# Side-chain changes in a nanobody directed at a PTS EIIA type-4 domain-containing protein

Target, a PTS EIIA type-4 domain-containing protein: MKRILIIASHEKMADGMKDTLNFISGGIQETIALSAYVDNRPVEEAVDEVMDGFEGEDEVVVLTDLMVGSVNQKFFKYRTRPHTHIVSGMNLPLAFQIAMEPQGKYITEERMKEIIETAKEELKYVNEVSNDEDEEDE

Starting nanobody, numbered sequentially along its chain: QVQLVESGGGLVQPGGSLRLSCVASGFTISKVVINWFRQAPGKEREFVAGVNGRIDFIYYADSVKGRFTVSRDDAKNTVYLQMNSLKPEDTGVYYCKRAAVPPPYDLWGQGTQVTVSS

Folding the sequences together gives this model.
Amino acid sequence: MKRILIIASHEKMADGMKDTLNFISGGIQETIALSAYVDNRPVEEAVDEVMDGFEGEDEVVVLTDLMVGSVNQKFFKYRTRPHTHIVSGMNLPLAFQIAMEPQGKYITEERMKEIIETAKEELKYVNEVSNDEDEEDE
Amino acid sequence: QVQLVESGGGLVQPGGSLRLSCVASGFTISKVVINWFRQAPGKEREFVAGVNGRIDFIYYADSVKGRFTVSRDDAKNTVYLQMNSLKPEDTGVYYCKRAAVPPPYDLWGQGTQVTVSS
Repeated sequence: MKRILIIASHEKMADGMKDTLNFISGGIQETIALSAYVDNRPVEEAVDEVMDGFEGEDEVVVLTDLMVGSVNQKFFKYRTRPHTHIVSGMNLPLAFQIAMEPQGKYITEERMKEIIETAKEELKYVNEVSNDEDEEDE
Repeated sequence: QVQLVESGGGLVQPGGSLRLSCVASGFTISKVVINWFRQAPGKEREFVAGVNGRIDFIYYADSVKGRFTVSRDDAKNTVYLQMNSLKPEDTGVYYCKRAAVPPPYDLWGQGTQVTVSS
């Protein structure tokens, strides 16, 4: 079995996220970008075509931009597909952590929730970060 | 010619340490991403750690974080993987890989065997 990461968004966000992930990591995770609304293709048709391309044993992780949005809504029916995770409100740390997860082993629901919580911690208000708190004594 | 050559593998007891070397020829490591992978018998290759030389960024799989350290020596065109607190589950063939530039031709080393056994 293999893992496929789908990054899906309104407009070109998905393309940019995929390009950035590959730039940083050197392409360690097979990734498909689905940038909706860049042409007149119906979003549901694009989503179904991508999802039809996988074997039943394949692990699919879908990252979407907005929970309440047409892209996420068209993926929603696939949440019951075996070995499938759908996560909305993505950020780059989330995509990167999924890319680093061991291949050949399915990510459990528990592990996915842990990954999500770690990714949420990367949303930091940098103005509050102090070098004094991290500074070591001699 | 363009190649990667790993060395430094061996047999070690649990809790021991090894340092792997990945020597690059035909390109400079400071301008590319070098990733370490490992493969246990009967399993797929798994990501271990990597370094993006262009932005000086190092990253680790959760399973090795805190135990393994990546470093590089640009003068020797070499990436190192320092492996501490080794466990039996770290056993496998360790490969370094340069990402394809241009695709689809990823460059892999031949691998070096690491065996952690009591």

All structures and outcomes described here are computed predictions, plausible but unverified by experiment.

## V33L/I55A/F57S

The V33L/I55A/F57S variant's predicted grip on the target is much looser than that of the starting nanobody. In the starting design, V33 in CDR1 rests on target G26, while in CDR2 I55 lies against target F23 and F57 against target I24 and F96. The variant cannot be placed reliably on the target. Alanine and serine offer far less hydrophobic surface than the residues they replace, and leucine needs more room than valine, but the three effects cannot be separated. The starting nanobody remains the template, the best design so far, on which each new change is made.

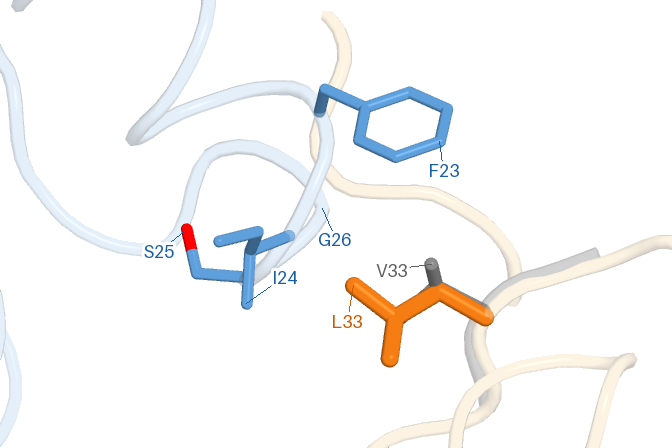
V33L near target F23, I24, S25 and G26, with the variant laid onto the earlier design's pose, the old side chain gray, the new one orange and target residues blue. Here and below, any dashes link polar atoms that lie close in one sampled model; only those that persist from model to model count as bonds in the text.

## Y59Q

Placed in the template, Y59Q appears strongly unfavorable to predicted binding. The nanobody's Y59, in CDR2, does two jobs: it hydrogen-bonds to the backbone of target S25 and lies against target F96 and M100. With glutamine, no dependable binding arrangement emerges. An amide can form hydrogen bonds, but it is probably a poor substitute for a broad ring beside these nonpolar side chains. Tyrosine is kept.

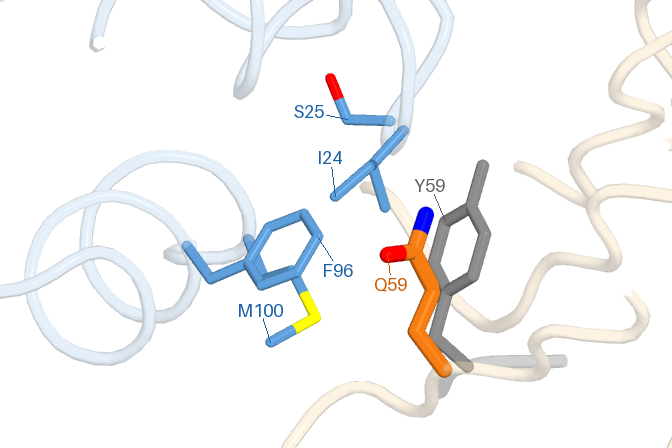
Y59Q with target I24, S25, F96 and M100.

## Y59H

Set against the template, the Y59H variant shows inferior predicted binding. Histidine preserves the contacts with target F96 and M100, but the hydrogen bond to target S25 disappears, as does the one from nanobody N52 to the backbone of target I24. The smaller ring seems able to cover the hydrophobic patch while lacking the reach of tyrosine's hydroxyl. The change is discarded.

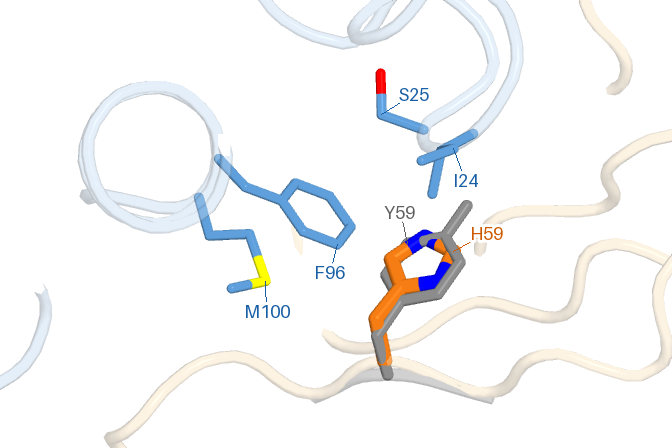
Y59H with target I24, S25, F96 and M100.

## Y59L

With Y59L, the modelled hold on the target is far weaker than the template's. The model finds no convincing pose to replace the one in which tyrosine spans target S25, F96 and M100. Leucine is chemically compatible with phenylalanine and methionine, yet its side chain cannot form a hydrogen bond, which suggests that hydrophobicity alone does not satisfy this position. The template retains Y59.

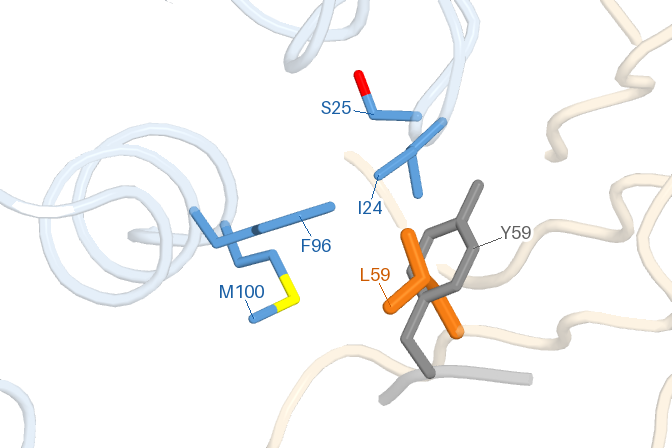
Y59L with target I24, S25, F96 and M100.

## A99G

A99G, in CDR3, seems to favor binding in the prediction. The template's A99 presses against target G26, whereas glycine only grazes it. In exchange, the neighboring nanobody residue A100 gains a main-chain hydrogen bond with the main chain of G26. Removing the methyl group may give CDR3 the room or flexibility to pair with this target loop, so that a smaller residue makes for a better fit. The A99G design becomes the template.

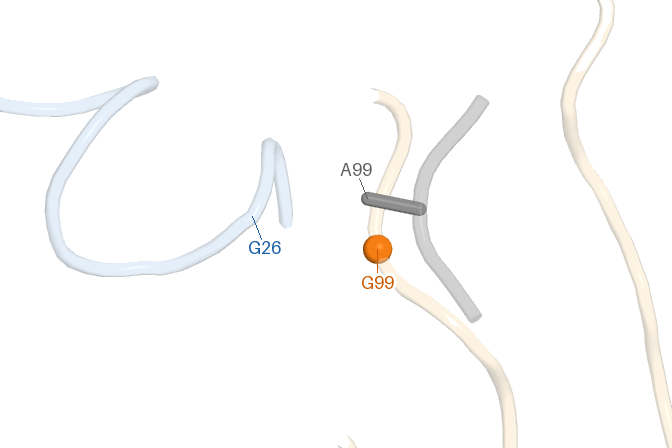
A99G beside target G26.

## N52L/I55V/K97R

Compared with the new template, N52L/I55V/K97R is computed to bind far less well. In CDR2, N52 hydrogen-bonds to the backbone of target F23 and I24; leucine gives up both bonds and merely leans on F23. The shorter V55 loses isoleucine's contact with the same phenylalanine. At the base of CDR3, K97 only brushes target G27, while arginine hydrogen-bonds to the backbone of G26 and G27.

Nanobody Y59 also shifts, losing target M100 while gaining a backbone hydrogen bond to I24 and contacts with I24 and S25. The new bonds evidently do not compensate for the disturbance of CDR2, although no single change can be blamed. None is carried forward.

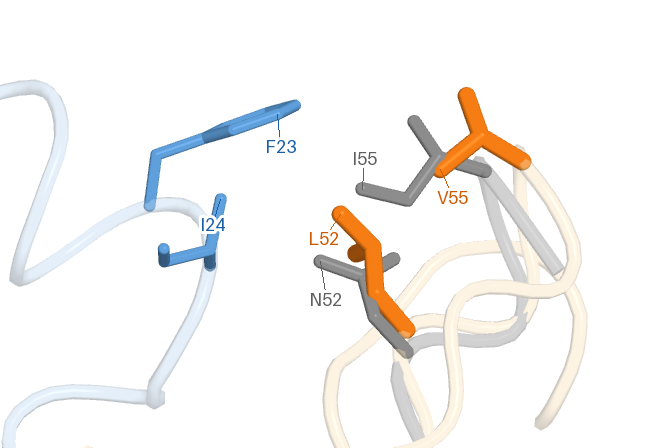
N52L and I55V with target F23 and I24.

## R54Q/A100S/Y105R

The R54Q/A100S/Y105R variant is predicted to grip the target more tightly than the template does. In CDR2, R54 scarcely reaches target F23, whereas glutamine settles against it, perhaps because a shorter, neutral side chain is easier to accommodate there. In CDR3, S100 keeps the main-chain hydrogen bond that alanine makes with target G26, and position 105 has no lasting contact as either tyrosine or arginine. Q54 supplies the visible gain in contact, but the improvement can be credited only to the group. All three changes enter the template.

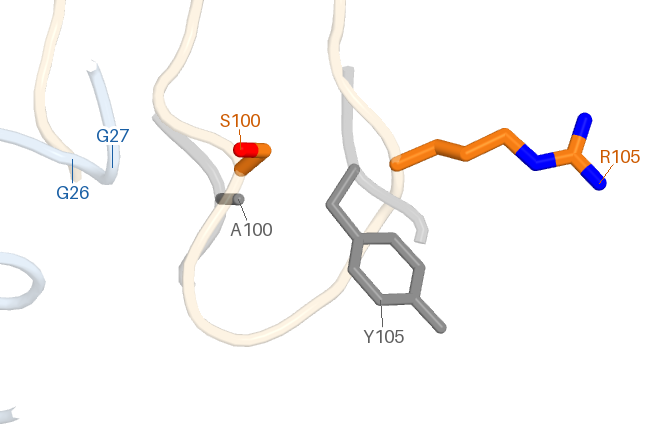
A100S and Y105R with target G26 and G27.

## D106N

In this template, D106N appears inconsequential for predicted binding. Neither aspartate nor asparagine at this CDR3 position engages the target consistently. The change removes a negative charge while preserving size and shape, and that charge seems to matter little to the interface. The template keeps D106.

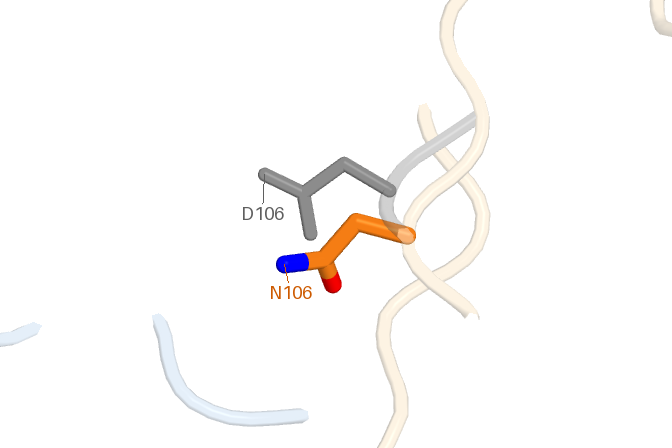
D106N, with no target residue close enough to be drawn.

## G99S

The G99S variant falls below the template in computed binding. Where the nanobody's glycine hardly meets target G26, serine both contacts it and hydrogen-bonds to its backbone, so the added interactions do not explain the result. Alanine and serine have now both fared worse than glycine, which suggests that a side chain here hinders the close approach or preferred conformation of CDR3. G99 stays.

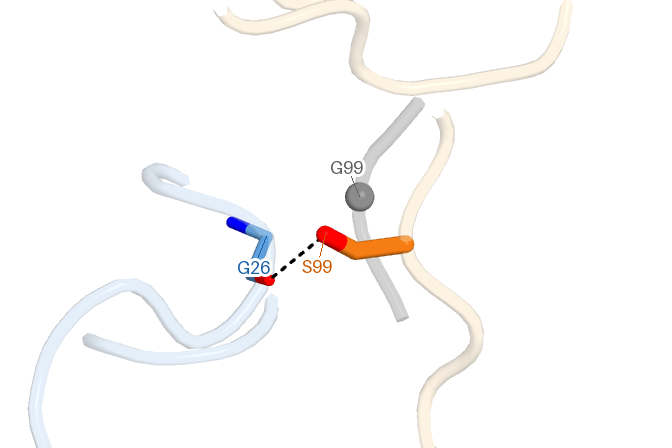
G99S beside target G26.

## I55V/S100G/V101I

The expected grip of I55V/S100G/V101I is much looser than the template's. Each position nevertheless keeps its partner: V55 still touches target F23, G100 retains the main-chain hydrogen bond with target G26, and I101, like the valine it replaces in CDR3, lies against target N22. The contacts therefore do not account for the loss. Consecutive glycines at 99 and 100 might make the loop too flexible, or the resized aliphatic residues might fit less well. The template is unchanged.

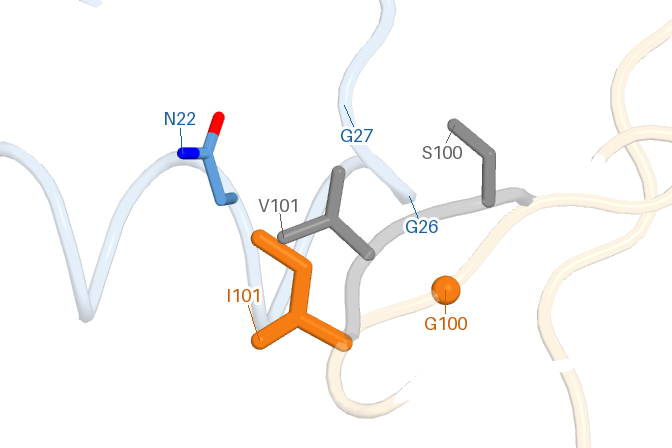
V101I and S100G with target N22, G26 and G27.

## V33F

V33F, made alone in the template, is predicted to be highly unfavorable to binding. The nanobody's V33 sits against target S25 and G26, where a helix gives way to a loop. With phenylalanine, the model no longer settles on a credible complex. A compact valine probably suits this close approach to the target's main chain, leaving little room for a ring. The earlier design containing V33L is consistent with that reading, though it carries other changes. Valine is retained.

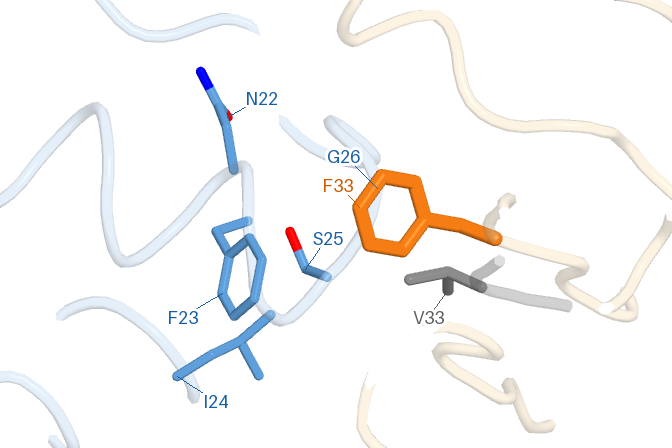
V33F with target N22, F23, I24, S25 and G26.

## P104E

When P104E is set against the template, its modelled binding proves superior. Neither proline nor glutamate at this CDR3 position makes a persistent contact with the target, so direct interactions offer no explanation. Replacing proline frees the backbone and glutamate adds a charge, either of which could influence how the loop presents residues 99 to 101. The P104E design becomes the template.

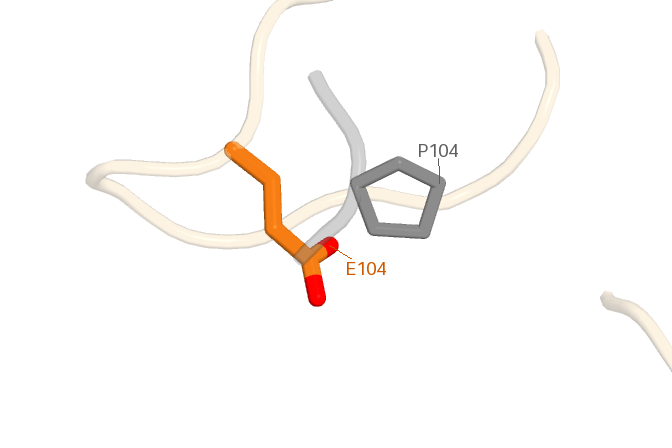
P104E, with the old binder laid onto the new pose and no target residue close enough to be drawn.

## Y59L in the P104E template

In this background, the Y59L variant's predicted hold on the target is looser than the template's. This time a pose is obtained, with leucine touching target S25, F96 and M100 but lacking tyrosine's hydrogen bond to the S25 backbone. Nanobody F57 also loses its contact with target F96, while framework residue E44 gains one with target G104. The penalty is milder than in the earlier background but runs in the same direction, supporting the inference that this site needs both nonpolar surface and a well-placed polar group. Y59 is kept.

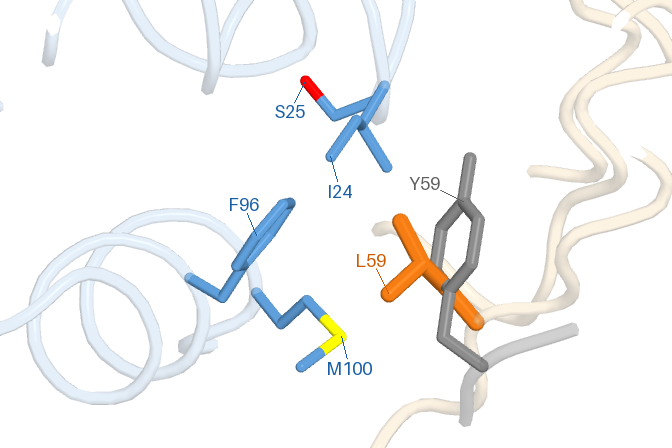
Y59L with target I24, S25, F96 and M100.

## Q54R/G99A/S100A

Q54R/G99A/S100A, which restores three starting residues, seems very damaging to predicted binding. R54 again makes only glancing contact with target F23. A99 once more presses on target G26, and position 100 loses its main-chain hydrogen bond to that residue. Elsewhere, nanobody V33 parts from target S25 and V101 from target N22, although E44 gains a contact with target G104.

Because A100 forms the hydrogen bond when preceded by glycine, its loss here plausibly follows from G99A, but the overall decline belongs to the three changes together. The template keeps Q54, G99 and S100.

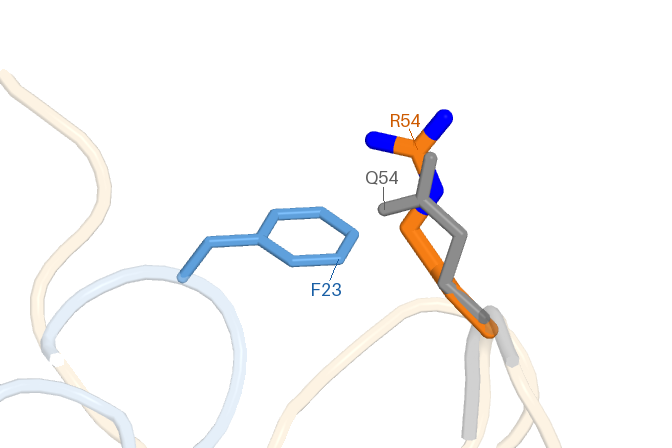
Q54R beside target F23.

## N52G

Relative to the template, N52G is computed to bind far more poorly. Glycine removes the CDR2 amide that hydrogen-bonds to the backbone of target F23 and I24, and the variant has no well-defined position on the target. Since this change is made alone, it points to the importance of asparagine more directly than the design containing N52L does. The amide probably anchors CDR2 at the end of the target helix, and it is retained.

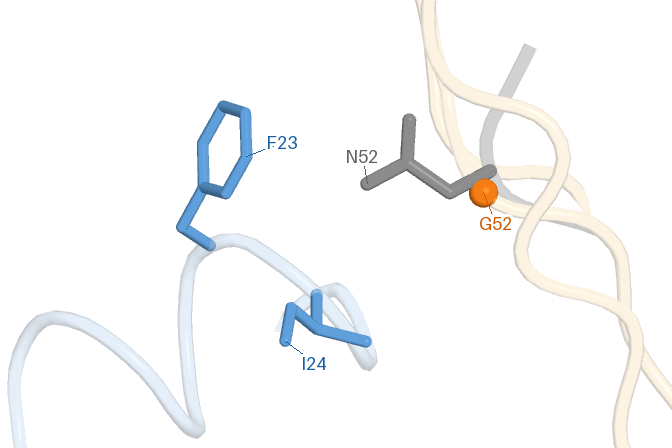
N52G near target F23 and I24, with the variant laid onto the earlier design's pose.

## The resulting design

The best design overall carries R54Q/A99G/A100S/P104E/Y105R. Its predicted binding is far better than that of the starting nanobody, and its interface is modelled with confidence.

Its sequence is: QVQLVESGGGLVQPGGSLRLSCVASGFTISKVVINWFRQAPGKEREFVAGVNGQIDFIYYADSVKGRFTVSRDDAKNTVYLQMNSLKPEDTGVYYCKRGSVPPERDLWGQGTQVTVSS

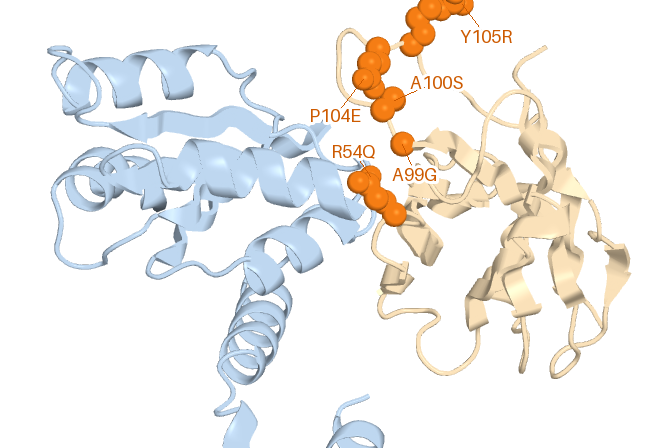
The final complex, with the target pale blue, the nanobody pale orange and the side chains that differ from the start shown as orange spheres.

## What the target asks of a binder

The predictions favor a nanobody that recognizes the target's main chain from F23 to G26. Asparagine at nanobody position 52 bonds to F23 and I24, N35 and Y59 bond to S25, and the backbone of residue 100 pairs with G26. This close approach appears to need a compact valine at 33 and glycine at 99.

Around these bonds, the favored design covers the target's nonpolar side chains: Q54 and I55 meet F23, F57 meets I24 and F96, and Y59 meets F96 and M100. V101 adds a contact with target N22. In the framework, F37 and F47 cover target I28, F47 also reaches M100, E46 touches P102, and D62 forms a salt bridge with R111 despite lying near the like-charged E101. These framework residues and N35 are never varied, so their value is inferred from structure alone. Glutamate is preferred to proline at nanobody position 104 without any steady target contact.

The predictions argue against replacing Y59 or N52, adding bulk at 33, or placing a side chain at 99, even one that gains a hydrogen bond. Trimming I55 or F57 is also suspect, although the evidence there comes only from combined changes.